# Mutating a nanobody against a Sphingobacteriaceae OmpA family protein

The target is an OmpA family protein from Sphingobacteriaceae, possibly just one domain of it. The site combines a helical face with a neighbouring loop.

Target sequence: MIRPFFYAVLVTCTVLLSCKSKKNIADSSVASQPASDVQYDAYRNKLPNTQVVRSEQSIKVTFDSEILFPTNSSYLTEKAKADIKKLAEVIKQQGDVKIVIEGHSDKTGTPEYNKWLSEKRAVSVKATLVSHGLTESSISTTGYGDTKPIADNRTPEGRAKNRRVELTITPVQ

Starting nanobody (VHH): EVQLVESGGGVVQPGGSLRLSCVASRIIFSLADMAWYRQTPGNQRDWLATITSDGETFYADSVKGRFTVSRDNAKNTVYLQMNSLRPEDTALYYCRDFDDQYWGQGTLVTVSS

The two are predicted to dock like this:
Amino acid sequence: MIRPFFYAVLVTCTVLLSCKSKKNIADSSVASQPASDVQYDAYRNKLPNTQVVRSEQSIKVTFDSEILFPTNSSYLTEKAKADIKKLAEVIKQQGDVKIVIEGHSDKTGTPEYNKWLSEKRAVSVKATLVSHGLTESSISTTGYGDTKPIADNRTPEGRAKNRRVELTITPVQ
Amino acid sequence: EVQLVESGGGVVQPGGSLRLSCVASRIIFSLADMAWYRQTPGNQRDWLATITSDGETFYADSVKGRFTVSRDNAKNTVYLQMNSLRPEDTALYYCRDFDDQYWGQGTLVTVSS
Repeated sequence: MIRPFFYAVLVTCTVLLSCKSKKNIADSSVASQPASDVQYDAYRNKLPNTQVVRSEQSIKVTFDSEILFPTNSSYLTEKAKADIKKLAEVIKQQGDVKIVIEGHSDKTGTPEYNKWLSEKRAVSVKATLVSHGLTESSISTTGYGDTKPIADNRTPEGRAKNRRVELTITPVQ
Repeated sequence: EVQLVESGGGVVQPGGSLRLSCVASRIIFSLADMAWYRQTPGNQRDWLATITSDGETFYADSVKGRFTVSRDNAKNTVYLQMNSLRPEDTALYYCRDFDDQYWGQGTLVTVSS
């Protein structure tokens, strides 16, 4: 906070008014909006086959599991490895981040298997990000199995939407 | 690369039993999560069962209670005991390291009267 002072202020006030005017115009217009929009656009532009959602302090990237993995498998396809590499490149441009990777399934199979498979899938994505230079300790994984549906498990289309991997990327301040 | 050799397939009548074997080489077998799959012509491979490196087992609903997966780490071998076989169990059966993309040749199981 800048305070005007009368004795040094006539000279300092001219400088402070110049700085204050410069601060009010420059700092407010530059600092408040563009970095968040630039970060969001970077993810969308590099990852056209994903859903990218911005929240106040984070970016959420969602991959359909069928794009990443063969059926009932936790190994990434070659195309999936390329897509995860692009994600890693964008993340590294954003400075230090924390990443939460959440695996999800539909309701086919047992709850125990679905939880196990969804965790292995999240771990596979983490391992690929780490292989491209992200820090292992900045990434956590959780498999939720079928406990967090986003669509109707009674339809094939709903089950496809539920089979997903979600990444929440949050800058470290 | 991993090498996988499935065996023990054959022809069996409905209600019968078979035990499949899969020998895996060129991997650290004791650390692998091993799985069984089957495939009918023109279809994708269907997952059946998994046994983790720690011995935990998972089964597809279609085979739970009829099939039992087990492993012998000293022999680098995973087994599938198949009981109460049905005509719909007719398929080519594969094992796999769950984290790997490599497939063996498979072993054919035919269930017919």

Numbering is sequential along each chain, so it may differ from standard antibody numbering. All structures and effects on binding here are computational calls from a structure prediction model, not measurements.

At the start, the nanobody's CDR2 lies against the target's helical Glu112, Tyr113 and Trp116, while CDR1 reaches Trp116 and Lys120. CDR3 bridges the helix and the target loop from Asn72 to Tyr75. All mutations are in the binder, and each trial is compared with the parent, the best design so far.

## Trial 1: p.Thr50Val

Thr50 in CDR2 rests against the target's Trp116. With valine there, the modelled interface improves, and the mutation enters the parent.

Val50 keeps the same contact. It has nearly the shape of threonine, with a methyl replacing the hydroxyl, and that nonpolar surface probably suits the indole ring better.

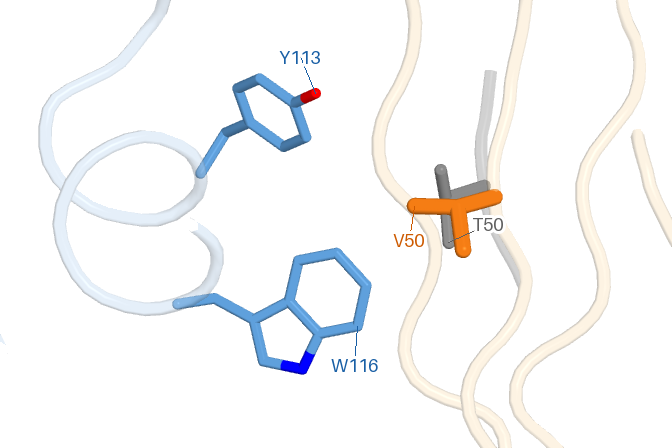
Close-up of p.Thr50Val with target Tyr113 and Trp116, showing the old side chain in gray, the new one in orange and target residues in blue. Here and below, any dashes link polar atoms that lie close in one sampled model; the description keeps to bonds found in a majority of the models.

## Trial 2: p.Phe98Asp

Phe98 in CDR3 contacts the target's Asn72, Ser73, Ser74, Trp116, Leu117 and Lys120, and its backbone hydrogen-bonds to Ser74. Predicted binding is weaker with aspartate, so the parent stays.

Asp98 retains only Trp116, and the pose shifts. Binder Asp33 gains a hydrogen bond to Trp116 and Tyr37 settles against target Tyr75. However, binder Thr52 leaves Trp116, and Arg96 and Asp99 lose their hydrogen bonds to the target loop. Those gains apparently fall short of replacing the ring and the lost bonds.

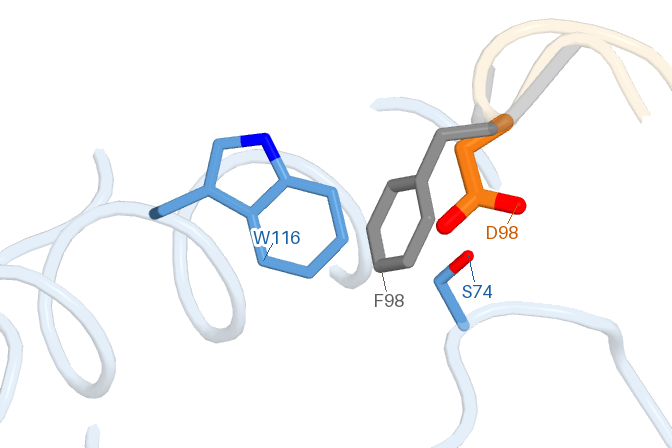
p.Phe98Asp with target Ser74 and Trp116, the old binder superimposed on the new pose.

## Trial 3: p.Asp99Leu

Asp99 in CDR3 forms a hydrogen bond with the target's Ser74 and a salt bridge with Lys120. The modelled interface deteriorates with leucine, which is not kept.

Leu99 only grazes target Ser74, Tyr75 and Ser124. Its hydrocarbon side chain can make neither polar interaction and seems to find little packing in return.

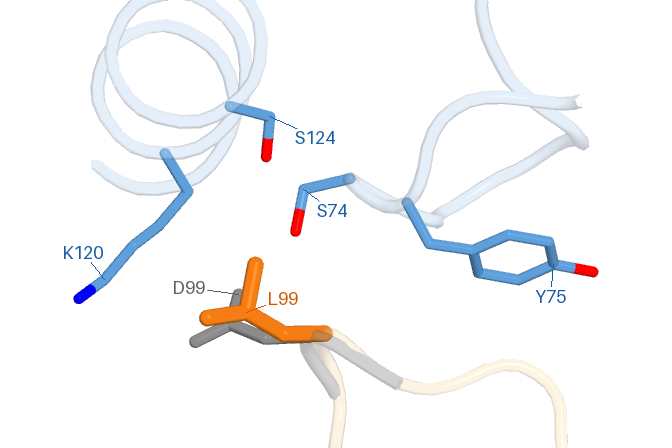
p.Asp99Leu with target Ser74, Tyr75, Lys120 and Ser124.

## Trial 4: p.Phe98Asn

The parent still has Phe98, spanning the target's Asn72 loop and the helix at Trp116, Leu117 and Lys120. Asparagine makes predicted binding much weaker and is dropped.

The model cannot place this binder reliably, so no new contacts can be read. Asparagine plausibly gives up the ring's packing without offering the negative charge that aspartate brings near Lys120.

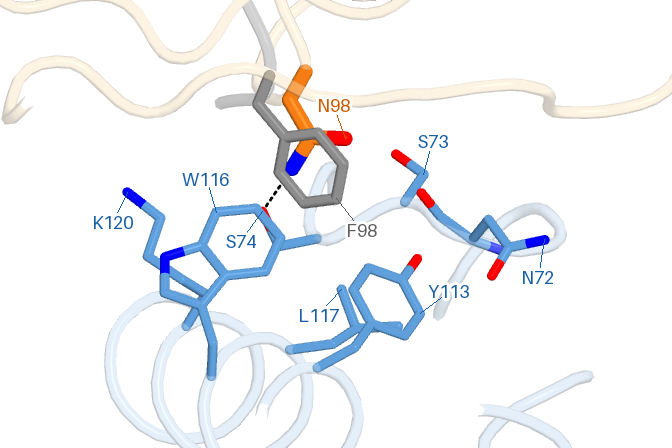
p.Phe98Asn amid target residues including Ser74, Trp116, Leu117 and Lys120.

## Trial 5: p.Phe98Gln

Glutamine, a carbon longer than asparagine, now replaces the same ring between the target's loop and helix. The modelled interface deteriorates sharply, and Phe98 stays.

Again there is no trustworthy pose. Extra reach alone does not appear to make a neutral amide useful here.

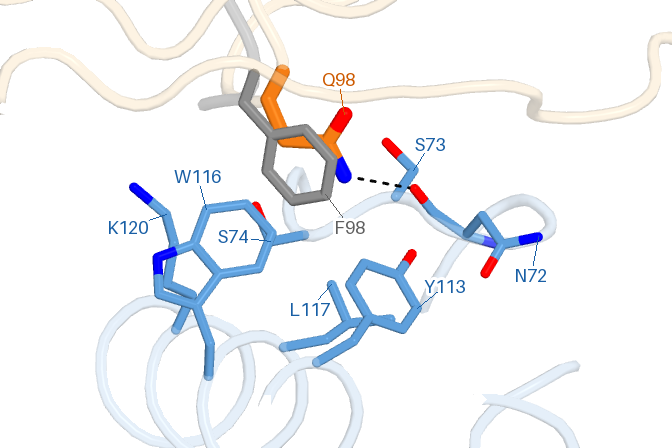
p.Phe98Gln amid target residues including Asn72, Ser74, Trp116 and Lys120.

## Trial 6: p.Phe98Asp + p.Gln101Asn

This trial replaces Phe98, with its loop and helix contacts, and shortens CDR3's Gln101, which lies against the target's Tyr75. Predicted binding is far weaker, and neither mutation is carried forward.

The pose becomes uncertain. Since p.Phe98Asp alone costs less, Asn101 seems to add harm in this background, perhaps through its shorter reach.

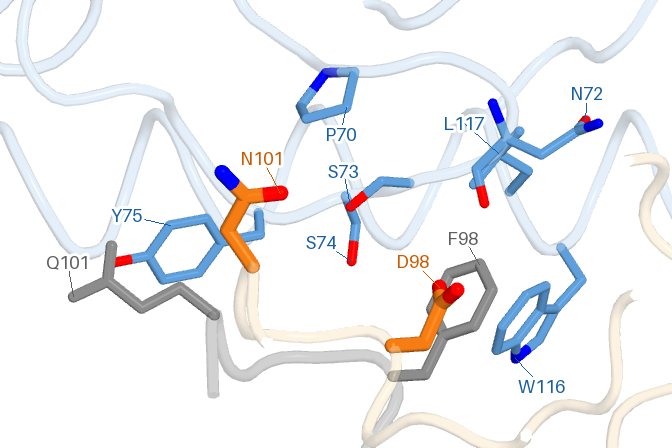
p.Phe98Asp + p.Gln101Asn with target residues including Ser74, Tyr75 and Trp116.

## Trial 7: p.Phe58Asn

Phe58 in CDR2 covers the target's Glu112, Tyr113 and Trp116. With asparagine the modelled interface deteriorates badly, leaving the parent unchanged.

No dependable placement emerges. A small polar amide is probably a poor substitute for a broad ring against this largely aromatic patch.

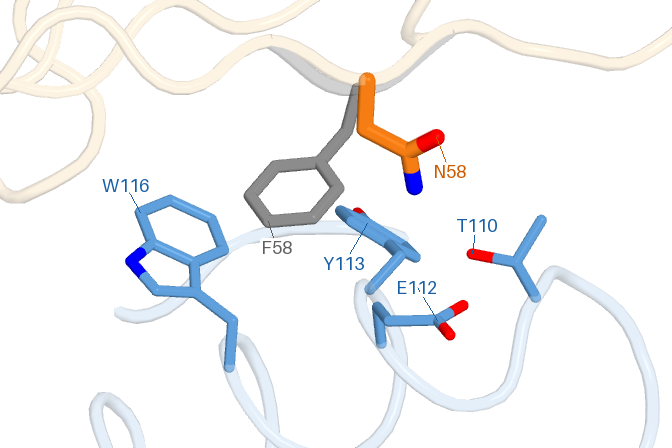
p.Phe58Asn with target Glu112, Tyr113 and Trp116, the variant overlaid on the parent's pose.

## Trial 8: p.Glu56Arg + p.Phe98Asp

Glu56 in CDR2 has no persistent target contact, whereas Phe98 touches both the loop and the helix. Replacing both makes predicted binding stronger, and the double mutant becomes the parent.

Asp98 lies against target Trp116 and Lys120 in a shifted pose. Binder Asp33 trades its packing against Trp116 for a hydrogen bond and also packs against Lys120, while Tyr37 meets target Tyr75. Binder Thr52 loses Trp116, and Arg96 loses its bond to Ser73.

Because p.Phe98Asp alone loses to the same parent, p.Glu56Arg makes the difference. Yet Arg56 has no persistent contact in this model either, so direct contacts don't explain it. Reversing a negative charge in the vicinity of target Glu112 may help at a distance.

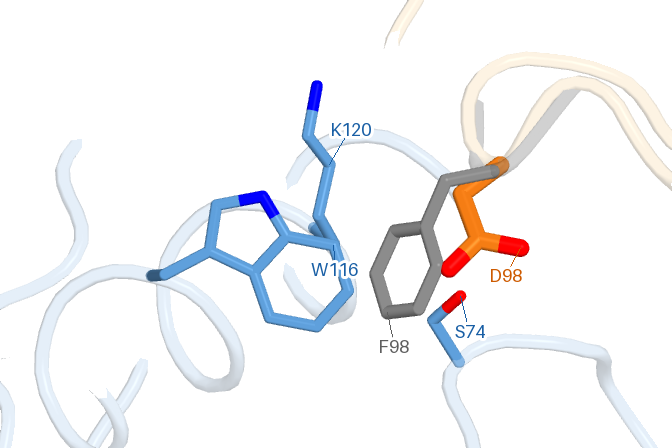
The p.Phe98Asp mutation with target Ser74, Trp116 and Lys120, the old binder superimposed on the new pose.

## Trial 9: p.Phe58Met

In the new parent, Phe58 still sits against the target's Glu112, Tyr113 and Trp116. Methionine gives weaker predicted binding and is set aside.

The binder adopts a different pose, with Met58 touching Glu112 and Trp116 but not Tyr113. A flexible hydrophobic chain seems to replace only part of what a flat ring supplies.

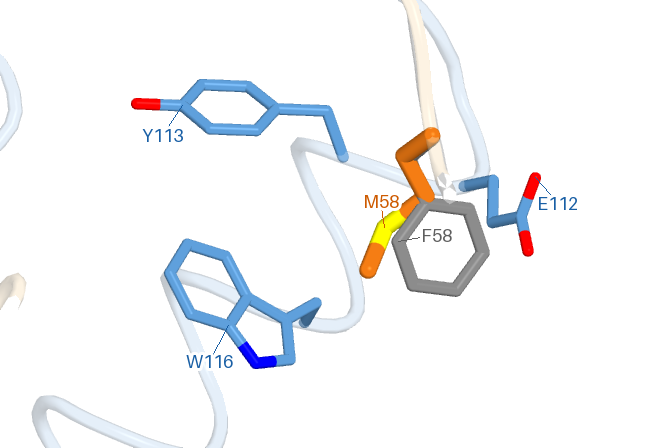
p.Phe58Met with target Glu112, Tyr113 and Trp116, the old binder superimposed on the new pose.

## Trial 10: p.Asp33Gly

Asp33 in CDR1 hydrogen-bonds to the target's Trp116 and lies against Lys120, with which it forms a salt bridge. The modelled interface deteriorates greatly with glycine, so aspartate remains.

The model finds no convincing pose. Removing the side chain likely sacrifices a polar anchor on the helix, and glycine may also loosen CDR1.

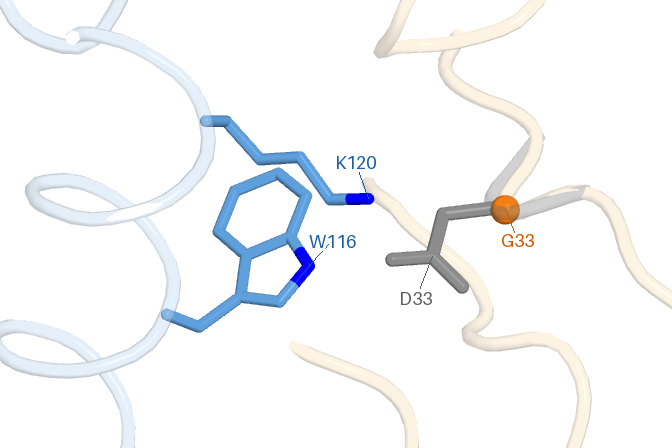
p.Asp33Gly with target Trp116 and Lys120, the variant overlaid on the parent's pose.

## Trial 11: p.Asp33Trp

Here a bulky indole replaces the Asp33 carboxylate that engages target Trp116 and Lys120. Predicted binding is much weaker, and the parent stands.

This variant cannot be placed reliably either. Tryptophan may crowd the site, but the similar result with glycine points to the missing carboxylate as the shared cause.

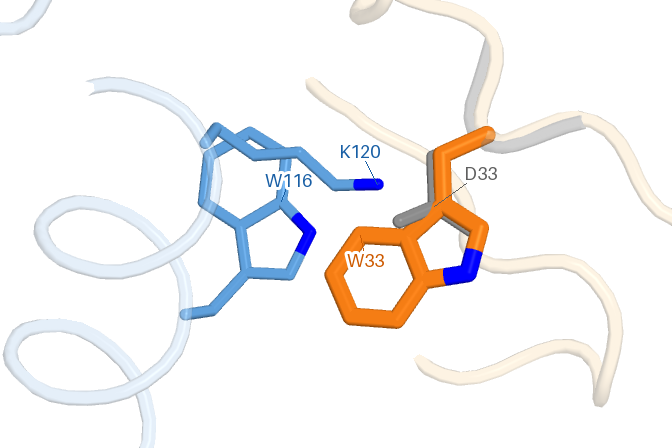
p.Asp33Trp with target Trp116 and Lys120, the variant overlaid on the parent's pose.

## Trial 12: p.Phe58Asn

This mutation returns on the parent carrying Arg56 and Asp98, where Phe58 contacts target Glu112, Tyr113 and Trp116. The modelled interface deteriorates severely, and Phe58 is retained.

The pose is once more unresolved, suggesting that the need for a large nonpolar surface here survives the shift in binding position.

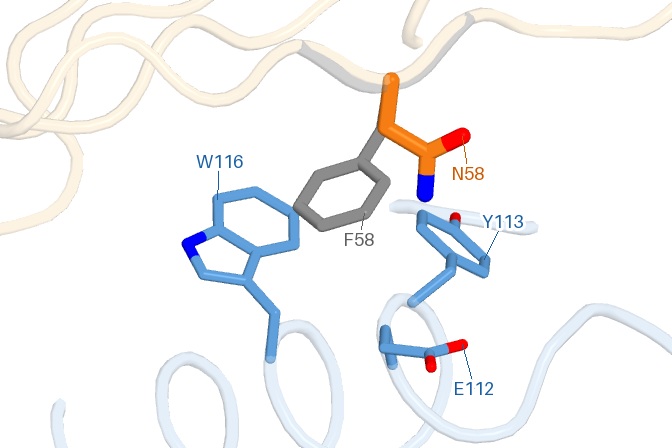
p.Phe58Asn beside target Glu112, Tyr113 and Trp116, the variant overlaid on the parent's pose.

## Trial 13: p.Asp100Asn

Asp100 in CDR3 makes no lasting contact with the target. With asparagine, predicted binding is much stronger, and this design becomes the parent.

Asn100 makes no lasting contact either, but its neighbours change. Binder Gln101 gains contacts with the target's helical Ser124 and Ala127, while Asp98 eases away from Trp116 and Asp99 from Val123. These changes don't clearly account for so large a gain. One possibility is that neutralising the last of three consecutive aspartates relieves repulsion within CDR3 and lets it settle differently.

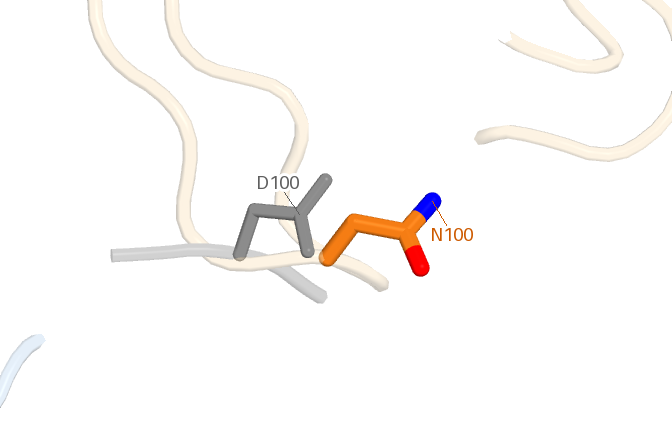
p.Asp100Asn, with no target residue close enough to be drawn.

## Trial 14: p.Asp98Glu

Asp98 now only brushes the target's Ser74, Trp116, Lys120 and Val123. The modelled interface improves with glutamate, which is carried forward.

Glu98 hydrogen-bonds to Ser74 and nestles against Trp116 and Lys120. The extra methylene probably provides the reach to link loop and helix while preserving the charge. Glutamine's earlier result suggests that charge matters as well as length, although that trial used a different parent.

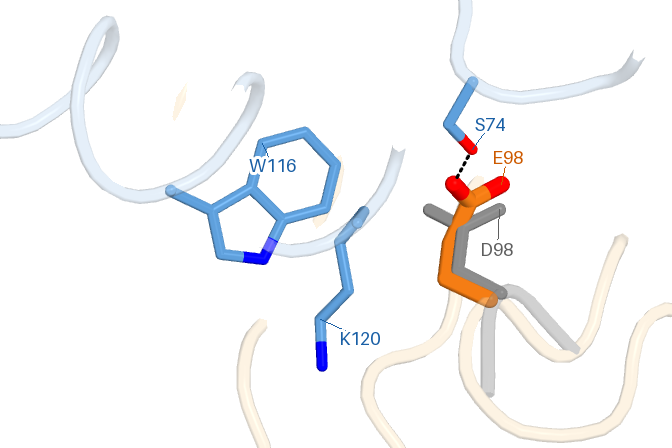
p.Asp98Glu with target Ser74, Trp116 and Lys120.

## Trial 15: p.Phe58Trp + p.Arg96Gln

Phe58 contacts the target's Glu112, Tyr113 and Trp116, while Arg96 in CDR3 now hydrogen-bonds to Ser74 and lies along Tyr75. Predicted binding is weaker for the pair, and neither is kept.

Trp58 preserves the phenylalanine's contacts, but Gln96 only skims Tyr75. Binder Asp33 and Thr52 gain packing against Trp116, and Gln101 exchanges target Ala127 for Tyr75. The loosened hold on the loop is a plausible cause, though this trial alone cannot separate the mutations.

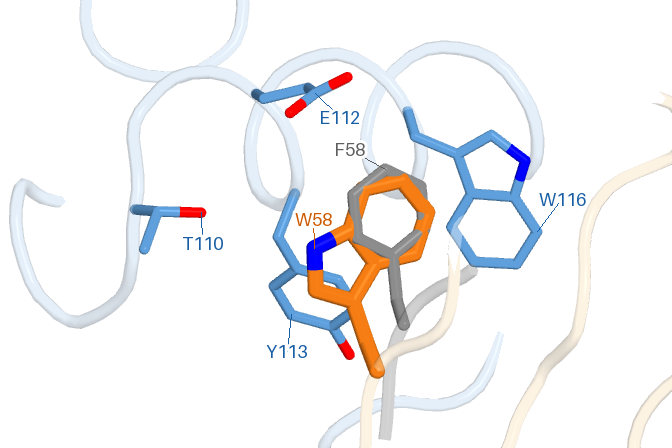
The p.Phe58Trp mutation with target Thr110, Glu112, Tyr113 and Trp116.

## Trial 16: p.Asp33Tyr

Tyrosine brings a ring and a hydroxyl in place of Asp33, with its hydrogen bond to target Trp116 and salt bridge to Lys120. The modelled interface deteriorates steeply, and the mutation is discarded.

No reliable pose is found. Like glycine and tryptophan, tyrosine lacks the negative charge, and its hydroxyl apparently cannot compensate.

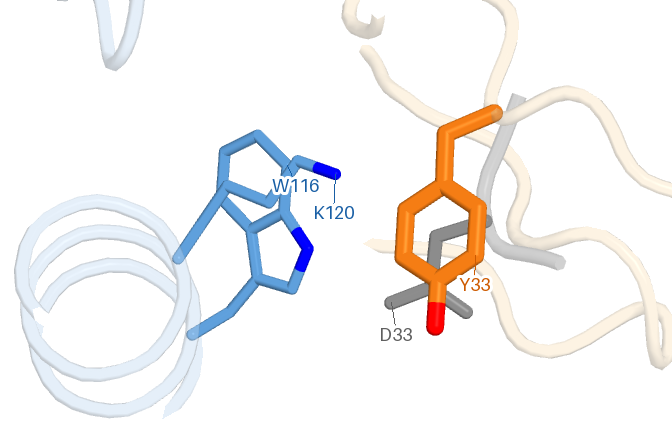
p.Asp33Tyr with target Trp116 and Lys120.

## Trial 17: p.Arg96Gln

This time Arg96, which engages the target's Ser74 and Tyr75, is replaced on its own. Predicted binding is far weaker, so arginine stays.

Gln96 makes only glancing contact with those residues. Binder Glu98 also loses its packing against Lys120, and Gln101 leaves Ala127. Arginine's long chain and flat, charged tip probably both hold the target loop and help position CDR3. The milder loss in trial 15 suggests that Trp58 partly compensates, though it is never tested alone.

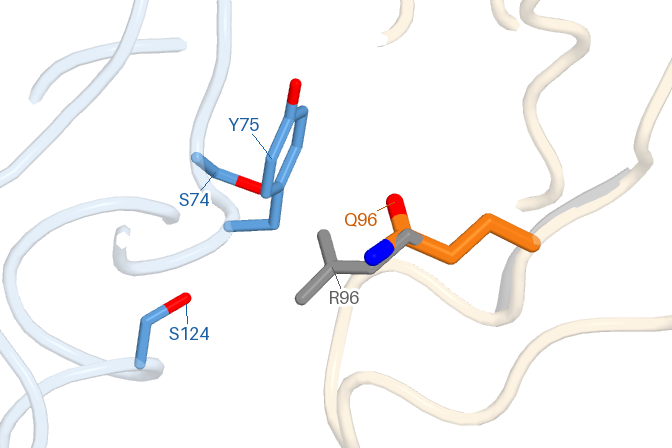
p.Arg96Gln with target Ser74, Tyr75 and Ser124.

## Trial 18: p.Arg56Lys

In the current parent, Arg56 forms a salt bridge with the target's Glu112. Predicted binding is essentially unchanged with lysine, and the parent is retained.

Lys56 has no persistent target contact, so that particular bridge appears dispensable. As in trial 8, the position's charge may matter more than a fixed pairing.

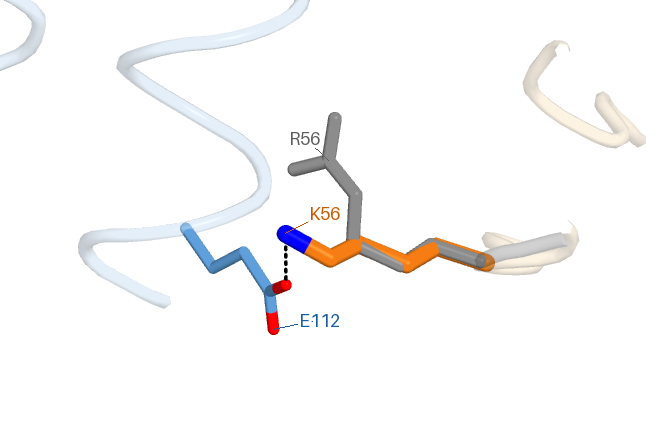
p.Arg56Lys with target Glu112.

## The resulting design

The best design is the one from trial 14, carrying p.Thr50Val + p.Glu56Arg + p.Phe98Glu + p.Asp100Asn relative to the start. Its predicted binding is much stronger than the starting nanobody's, and its interface is modelled with confidence.

Final sequence: EVQLVESGGGVVQPGGSLRLSCVASRIIFSLADMAWYRQTPGNQRDWLAVITSDGRTFYADSVKGRFTVSRDNAKNTVYLQMNSLRPEDTALYYCRDEDNQYWGQGTLVTVSS

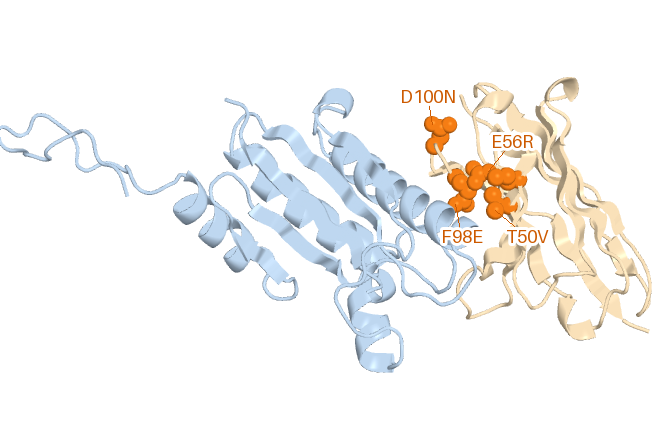
The whole final complex, with the target in pale blue, the binder in pale orange and side chains that differ from the start as orange spheres.

## What this target wants from a binder

On the target's Tyr113 and Trp116, the predictions favor nonpolar cover: valine at binder position 50 and an aromatic ring at 58. Around target Lys120 they favor carboxylates, above all Asp33, supported by Asp99 and by Glu98, which also reaches Ser74.

At the target's Ser74 and Tyr75, they favor arginine at binder position 96. Framework residues Tyr37, Arg45 and Trp103 also surround Tyr75, and Trp47 meets Asn72 and Tyr113, though none of these is varied. Gln101 extends the interface to target Ser124 and Ala127. Even without a persistent contact, the predictions favor a positive residue at 56 and neutral asparagine over aspartate at 100.

They argue against removing the carboxylate at 33 or 99, giving up the ring at 58, shortening Arg96 to glutamine, or putting a neutral amide at 98. Position 98 also depends on context: aspartate loses to phenylalanine alone but comes out ahead when paired with Arg56.